The target is an HTH iclR-type domain-containing protein from Amycolatopsis.

Target sequence: MASDRPASPSVDRTLTVLETLVEAGEGLTLTALARATEIPLATCASIVYTLESRGYARRRVVGRSHFWRATTRLYEIAAPLAGETLPARSR

Starting antibody Fv, numbered sequentially along each chain: VH: QVQLVQSGAEVKKPGASVKVSCKASGYKFFIYITEWVRQAPRQGLEWMGEINGRKDSARLNQKFKDRVTMTRDTSTSTVYMELSSLRSEDTAVYYCARLGAGGTLSYWGQGTLVTVSS VL: DIVMTQTPLSLSVTPGQPASISCRSSQSLDYIFGNTHLYWYLHKPGQPPQLLIYEDSNRASGVPDRFSGSGSGTDFTLKISRVEAEDVGVYYCMQLTEPRITFGGGTKVEIK

In silico complex, binder last:
């Protein structure tokens, strides 16, 4: 409930989570993600499972910990916006 | 390499303020939270609060809320912790640390000794 | 606030012998999504704290396998199978949940 309220808070939170996962790169646990985004843990869980079902996120299991990261799907759907070719860059 | 370099030791009188800096390098500063933890002599580790590099927001330990300000300067990748109205029990080593991917504090500054003596 | 209680407060250990440190939280640190909010750190004199164990039982990179973490719910244990001179220091458990981080009171490990 911030002063610059989005028209759809759930969409805003989803984009925030996705952007955070992209920028982190190495993967985040739900605890780390929730703290970084300031979104409640259960909401973050709902969002990452939705992103996983649509192919935008995946998890890696280390012991009992799940590390969530963005996939290349975001890159793939952006190709038409770049015009001719999908940008291939590390930066 | 990931590095956190803190400002040097300080000696202060009761009632004064101290501002400790923590300069980050080797990572994208704005996407990570920086934690502040202190240890007084013969005492345990005490969490003071954190500053979110992305949202320019701080979350503070209630014990210190009226005396602590945490700020950031993204252009220099530096965070600051300012503790005001110092007391002798605030004598401690103050650490900054990066909150990492697994909720881990793997990268710490070298520590800043703040001595408050009357 | 989640209170973290460590026992014992100190240990004096003959080199090569095992050590066991207990950490109890005032509420469960297990979460239904597969996360455990429990971490172990070693604080050696003159150095910043060093991460040993994350999320209950995962060893951090570079940590010898003589260190192991276990537990669930509110009761957690750090074990050192054979204590070495380099293991001297104060061990802390830490919880990471909302709204705040808390540390246990610490357990000092010394060589006898």

All structures and effects on binding here are a prediction model's presumably reasonable guesses, not measurements.

## Step 1: heavy-chain K55Y

In CDR-H2, K55 lies against target T37 and E38 and hydrogen-bonds to the T37 backbone. Does K55Y weaken binding?

No, it strengthens predicted binding and becomes the reference, the design that further swaps build on. Tyrosine gives up the hydrogen bond but keeps the packing, while heavy-chain K28 and N52 gain bonds to the target backbone. A ring may cover this surface better than a flexible lysine.

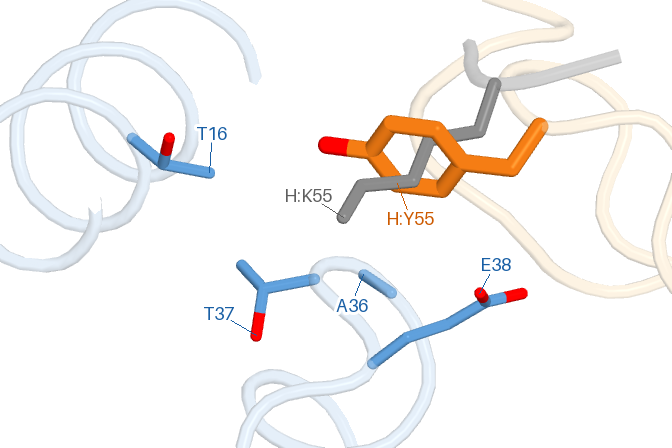
Heavy-chain K55Y, old side chain gray and new orange, with target T16, A36, T37 and E38 in blue. In every panel, a dashed line is a polar contact in that particular model; the description keeps to bonds found in a majority of the models.

## Step 2: light-chain E55F

E55 in CDR-L2 hydrogen-bonds to target S65. Can you tell whether E55F loses or gains affinity?

It loses a great deal of predicted affinity, and the reference stays. The complex cannot be modelled with confidence, so no new contacts explain this, although phenylalanine cannot supply that hydrogen bond.

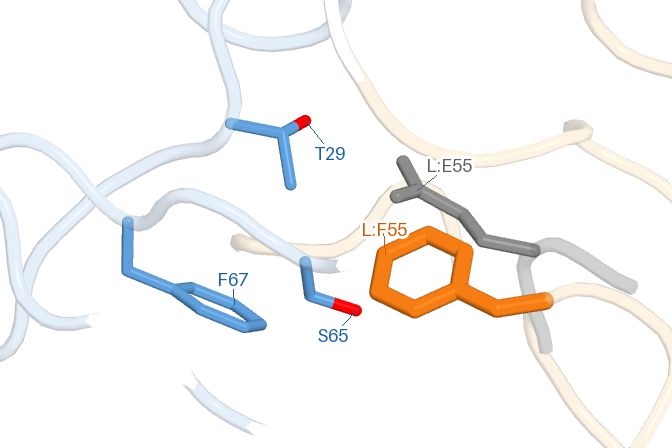
Light-chain E55F with target T29, S65 and F67.

## Step 3: light-chain S57D

S57 in CDR-L2 only grazes target R64. Would one anticipate S57D binding less well than the reference?

No, comparable binding is predicted, and the swap is not kept. Aspartate meets target R64 in a salt bridge, but the cost of stripping water from both charges may cancel the attraction.

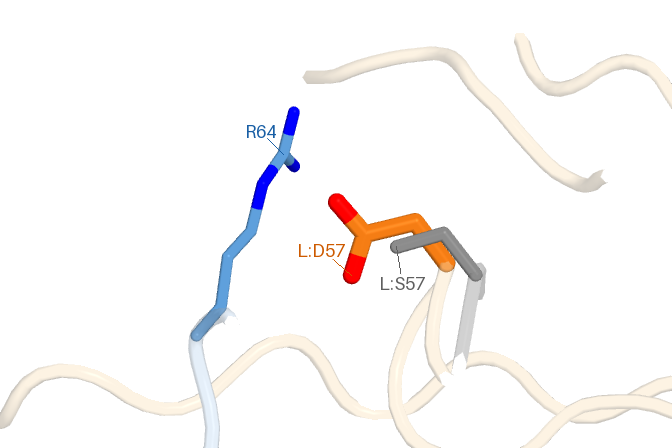
Light-chain S57D beside target R64.

## Step 4: heavy-chain K28N/light-chain D56S

K28 in CDR-H1 hydrogen-bonds to the backbone of target E23, and D56 in CDR-L2 forms a salt bridge with target R64. Is binding diminished in K28N/D56S?

No, predicted binding is enhanced, and this becomes the reference. Asparagine bonds to the side chain of target E23, while serine only brushes R64. The new bond may outweigh the lost bridge, but neither swap can be credited alone.

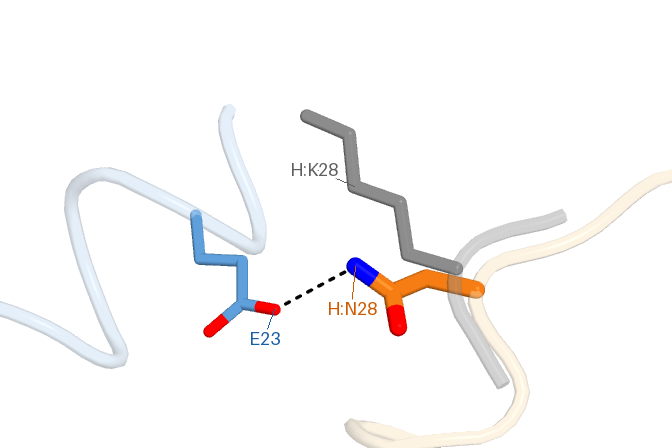
Heavy-chain K28N beside target E23.

## Step 5: heavy-chain I31K

I31 in CDR-H1 nestles against target E23, A24 and L28. Is I31K harmful or helpful to the complex?

Very harmful, by prediction, so isoleucine stays. No reliable arrangement of the complex emerges. Presumably this largely nonpolar patch accommodates a charge poorly, even with a glutamate nearby.

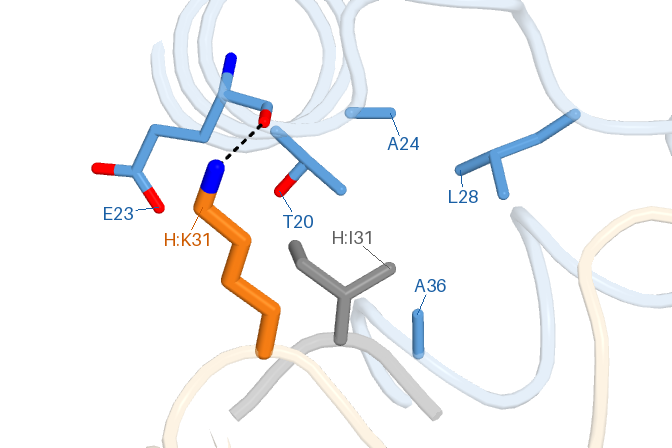
Heavy-chain I31K with target T20, E23, A24 and L28.

## Step 6: heavy-chain N28Y/light-chain E55H

Heavy-chain N28 hydrogen-bonds to target E23, and light-chain E55 to target S65. Does N28Y/E55H weaken binding?

Yes, predicted binding falls sharply, and both swaps are dropped. Histidine keeps the S65 bond and adds contact with target F67. Tyrosine rests on E23 without bonding, and the heavy chain loses its packing against target L28. A bulky ring may displace CDR-H1, though either swap could be responsible.

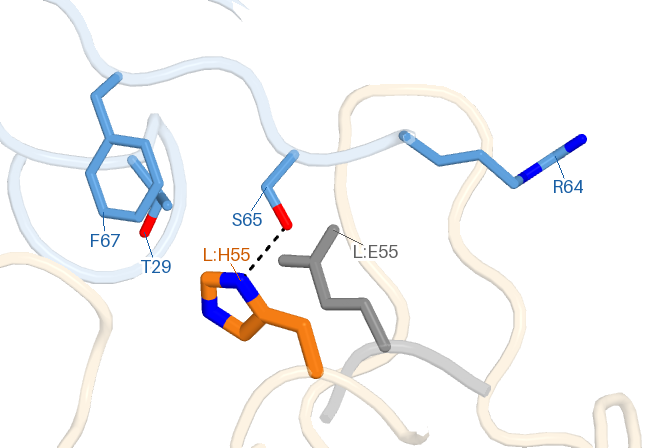
Light-chain E55H with target T29, R64, S65 and F67.

## Step 7: heavy-chain Y55T/R59S

In CDR-H2, Y55 covers target T37 and E38, while R59 sits near another positive charge, target R35. Does Y55T/R59S lose or gain affinity?

It loses heavily in the prediction, and the reference stands. Serine makes no lasting contact, and threonine bonds to target E38 but leaves T37. Heavy-chain N28 and R54 also lose their bonds to target E23. These losses seem to outweigh any relief from repulsion.

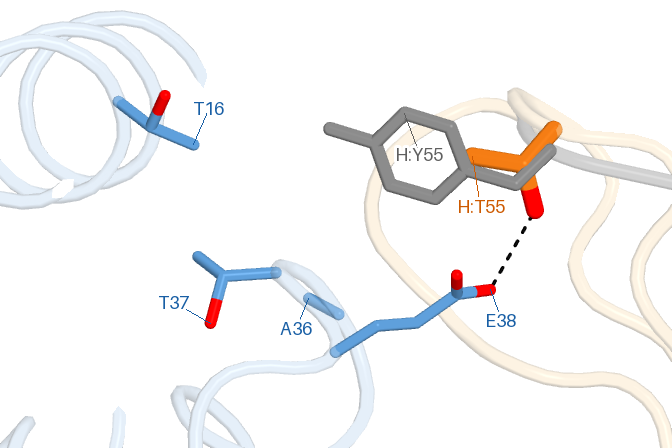
Heavy-chain Y55T with target A36, T37 and E38.

## Step 8: light-chain F33V

F33 in CDR-L1 presses against target L30, A45 and Y49. Would one expect F33V to bind less well?

No, better binding is predicted, making this the reference. Valine only skims target Y49 and H66, but light-chain G34 now pairs backbone to backbone with H66, and light-chain N35 bonds to the backbone of target L30 and T31. Removing the ring probably lets the loop settle closer.

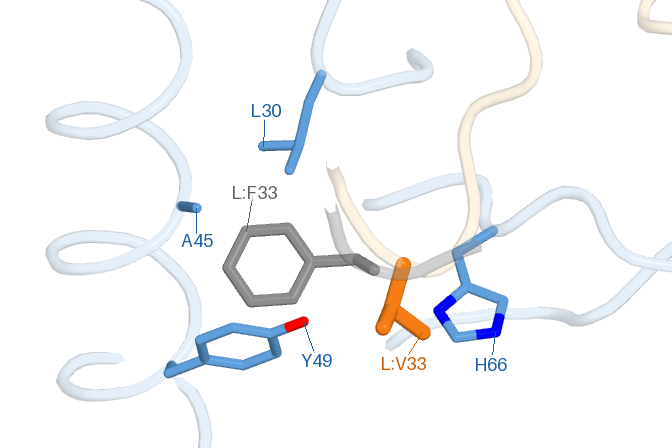
Light-chain F33V with target L30, A45, Y49 and H66.

## Step 9: heavy-chain F30I/G102A

F30 in CDR-H1 scarcely reaches target E23, and G102 in CDR-H3 grazes target T29 and F67. Is binding diminished in F30I/G102A?

Yes, predicted binding is diminished, and neither swap stays. Alanine meets target F67, but isoleucine has no stable contact, and CDR-H1 loses its bond to target E23 and some packing on L28. That loop may shift, although the two effects cannot be separated.

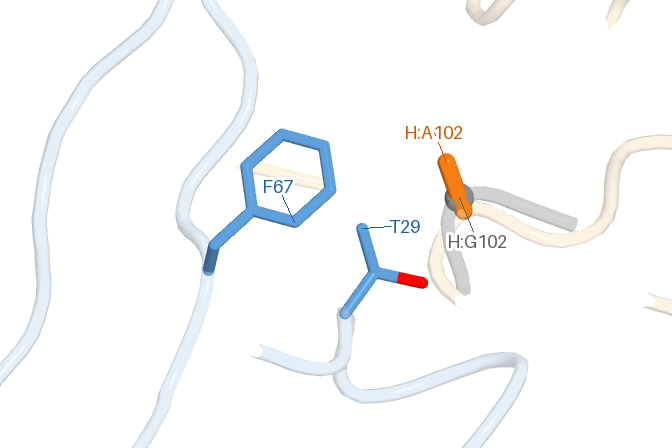
Heavy-chain G102A with target T29 and F67.

## Step 10: heavy-chain G103D

G103 in CDR-H3 makes only glancing contact with target T29 and A32. Is G103D harmful or helpful?

Harmful, as modelled, so glycine remains. Aspartate bonds to target T29 and the A32 backbone, yet heavy-chain N28 loses its bond to target E23, as does light-chain G34 to target H66. Making room for a side chain here may disturb both chains.

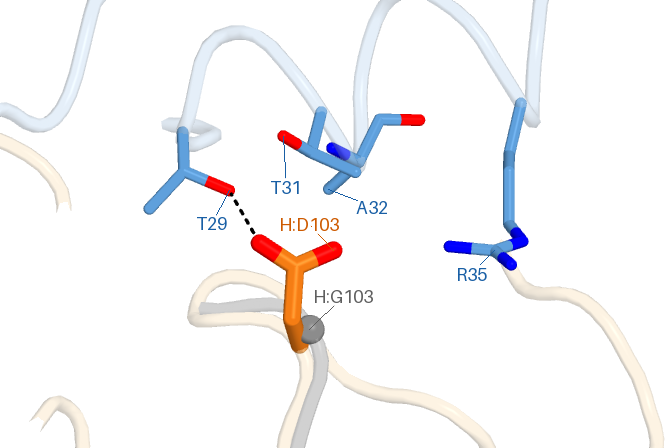
Heavy-chain G103D with target T29, T31, A32 and R35.

## Step 11: light-chain V33A

V33 in CDR-L1 lightly touches target Y49 and H66. Does V33A weaken binding?

Yes, it is predicted to, and valine stays. Alanine touches the same residues just as lightly, but light-chain G34 and N35 lose their bonds to the backbone of target H66 and L30, respectively. Valine may be large enough to brace the loop without crowding it as phenylalanine might.

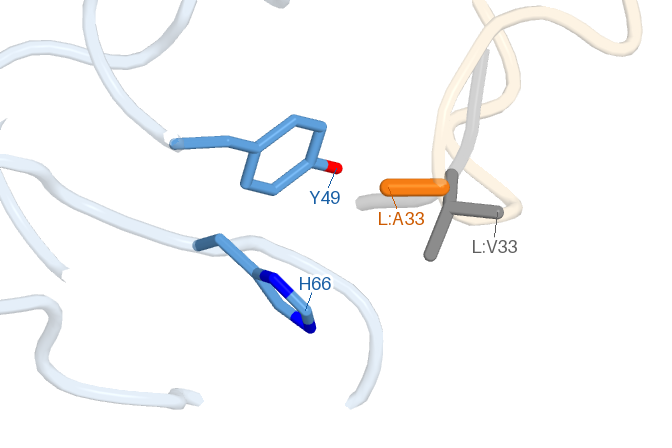
Light-chain V33A with target Y49 and H66.

## Step 12: heavy-chain G103D/light-chain N35F

Heavy-chain G103 skims target T29 and A32, while N35 in CDR-L1 hydrogen-bonds to target L30 and T31. Can you say whether G103D/N35F loses or gains affinity?

It loses much predicted affinity and is set aside. Aspartate again bonds to target T29 and A32, while phenylalanine leans on target H66 without replacing asparagine's bonds. G103D is already unfavorable alone, and losing these bonds plausibly adds to the cost.

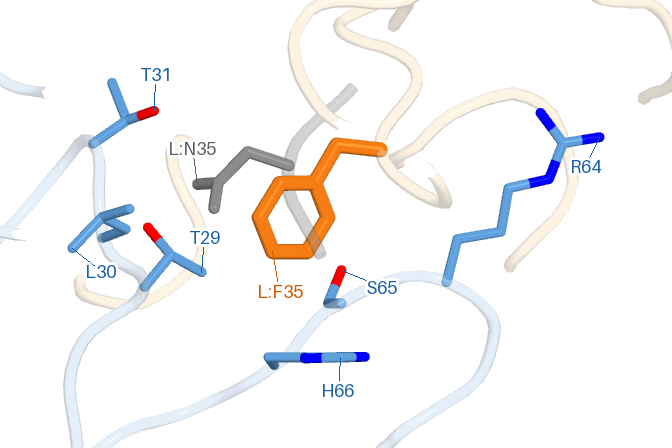
Light-chain N35F with target L30, T31 and H66.

## Step 13: light-chain N35Y/E98Q

N35 ties CDR-L1 to target L30 and T31, and E98 in CDR-L3 bonds to the backbone of target L41. Would one anticipate weaker binding from N35Y/E98Q?

Yes, weaker binding is predicted, and the reference holds. Tyrosine lies against target L30 and H66 and bonds to the H66 backbone, while light-chain G34 loses its own bond there. Glutamine makes only faint contacts. The added packing apparently cannot repay the bonds lost across both loops.

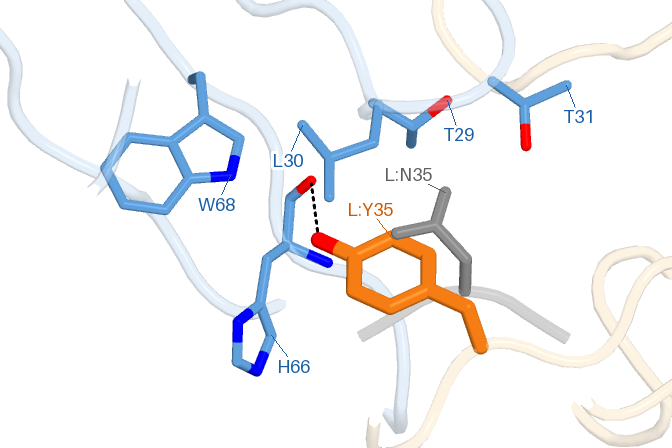
Light-chain N35Y with target L30, T31, H66 and W68.

## Step 14: heavy-chain E50A/light-chain N58R

E50 in CDR-H2 forms a salt bridge with target R35. N58 in CDR-L2 touches target V62 and hydrogen-bonds to S65. Is binding diminished in E50A/N58R?

Yes, greatly in the prediction, so both are discarded. Alanine hardly reaches target R35, although heavy-chain E35 takes up a bridge to it. The new arginine lies against target R64, where like charges may repel. Either change could be costly.

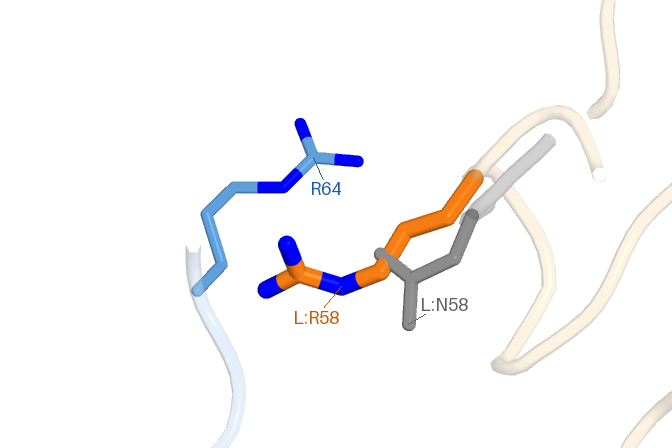
Light-chain N58R beside target R64, with the old binder laid onto the new pose.

## Step 15: light-chain N58R

Consider light-chain N58 again, with its contacts to target V62 and S65. Is N58R alone harmful or helpful?

It is predicted to be very harmful, and asparagine stays. Arginine now rests on target V62 and G63, again without the S65 bond, and CDR-L1 loses bonds to the target backbone. A long, positive side chain seems ill suited here. The cost of heavy-chain E50A therefore remains unknown.

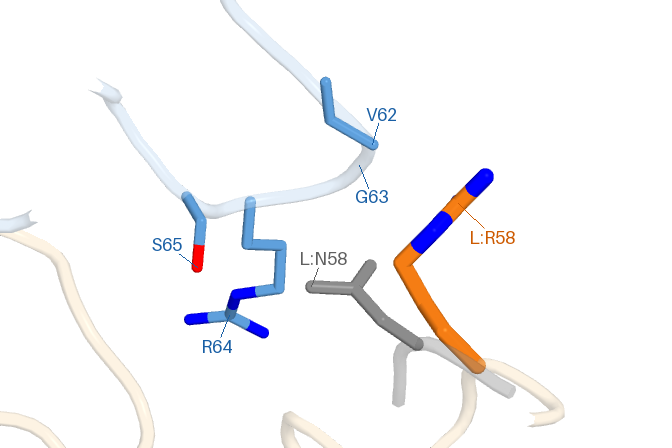
Light-chain N58R with target V62, G63, R64 and S65.

## Step 16: heavy-chain N28R

N28 in CDR-H1 hydrogen-bonds to the negatively charged target E23. Does N28R weaken binding?

Yes, predicted binding drops steeply, leaving the reference unchanged. Arginine only brushes E23, forming no salt bridge, and heavy-chain I31 and Y32 lose their packing on target L28. Fit appears to matter more here than opposite charge.

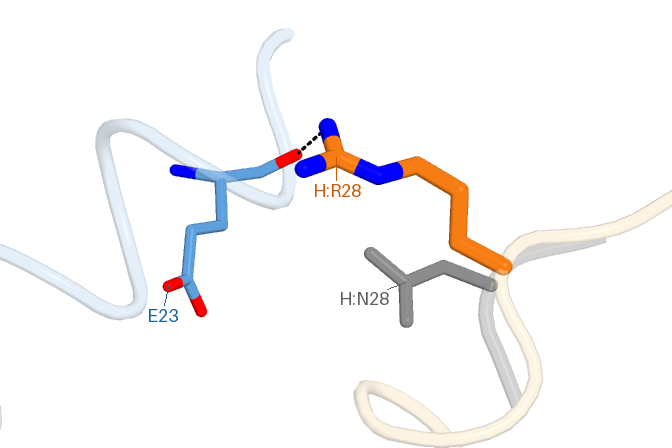
Heavy-chain N28R beside target E23.

## Step 17: heavy-chain I31L/light-chain I101R

I31 in CDR-H1 fits against target T20, E23, A24 and L28, while I101 in CDR-L3 grazes target R35. Does I31L/I101R lose or gain affinity?

The predicted loss is large, and neither swap is kept. Leucine retains packing only on target E23, and arginine remains at the fringe of target R35. Altered branching may spoil the first site and added positive charge the second, but their shares are unresolved.

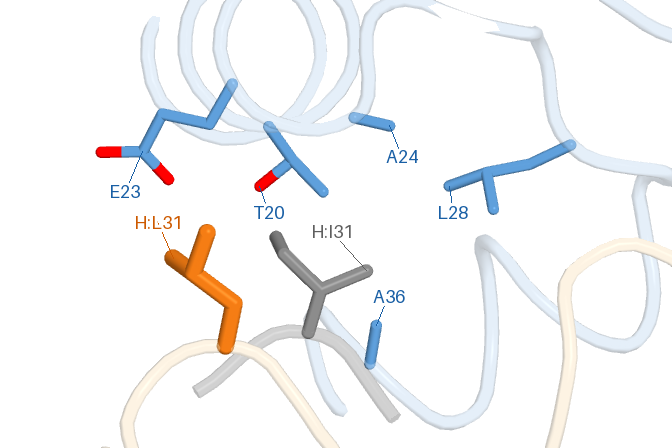
Heavy-chain I31L with target T20, E23, A24 and L28.

## What does this target want?

The best design is the reference from step 8, carrying heavy-chain K28N/K55Y and light-chain F33V/D56S. Its complex is confidently modelled, and it is predicted to bind far better than the start.

Final sequence: VH: QVQLVQSGAEVKKPGASVKVSCKASGYNFFIYITEWVRQAPRQGLEWMGEINGRYDSARLNQKFKDRVTMTRDTSTSTVYMELSSLRSEDTAVYYCARLGAGGTLSYWGQGTLVTVSS VL: DIVMTQTPLSLSVTPGQPASISCRSSQSLDYIVGNTHLYWYLHKPGQPPQLLIYESSNRASGVPDRFSGSGSGTDFTLKISRVEAEDVGVYYCMQLTEPRITFGGGTKVEIK

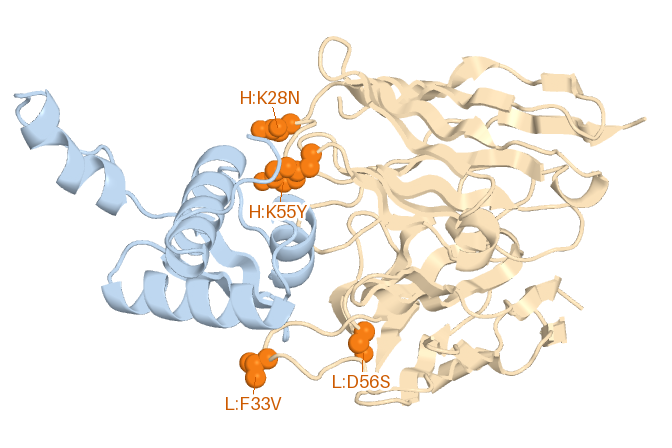
The final complex, target pale blue and binder pale orange, with side chains that differ from the start as orange spheres.

On the heavy chain, the predictions favor isoleucine at 31 against target A24 and L28, a short hydrogen-bonding residue at 28 facing target E23, tyrosine at 55 over target T37 and E38, and glycine at 103. Target R35 is held by a salt bridge from heavy-chain E50, nonpolar packing and the CDR-L3 backbone.

On the light chain, they favor a medium-sized valine at 33, with G34 and N35 bonding to the target backbone, and glutamate at 55 and asparagine at 58 bonding to target S65.

They disfavor long, positive side chains at heavy-chain 28 and 31 or light-chain 58, and aromatic rings at light-chain 55 and probably 35. Above all, they favor preserving the existing hydrogen bonds and snug packing over adding a contact that disturbs them.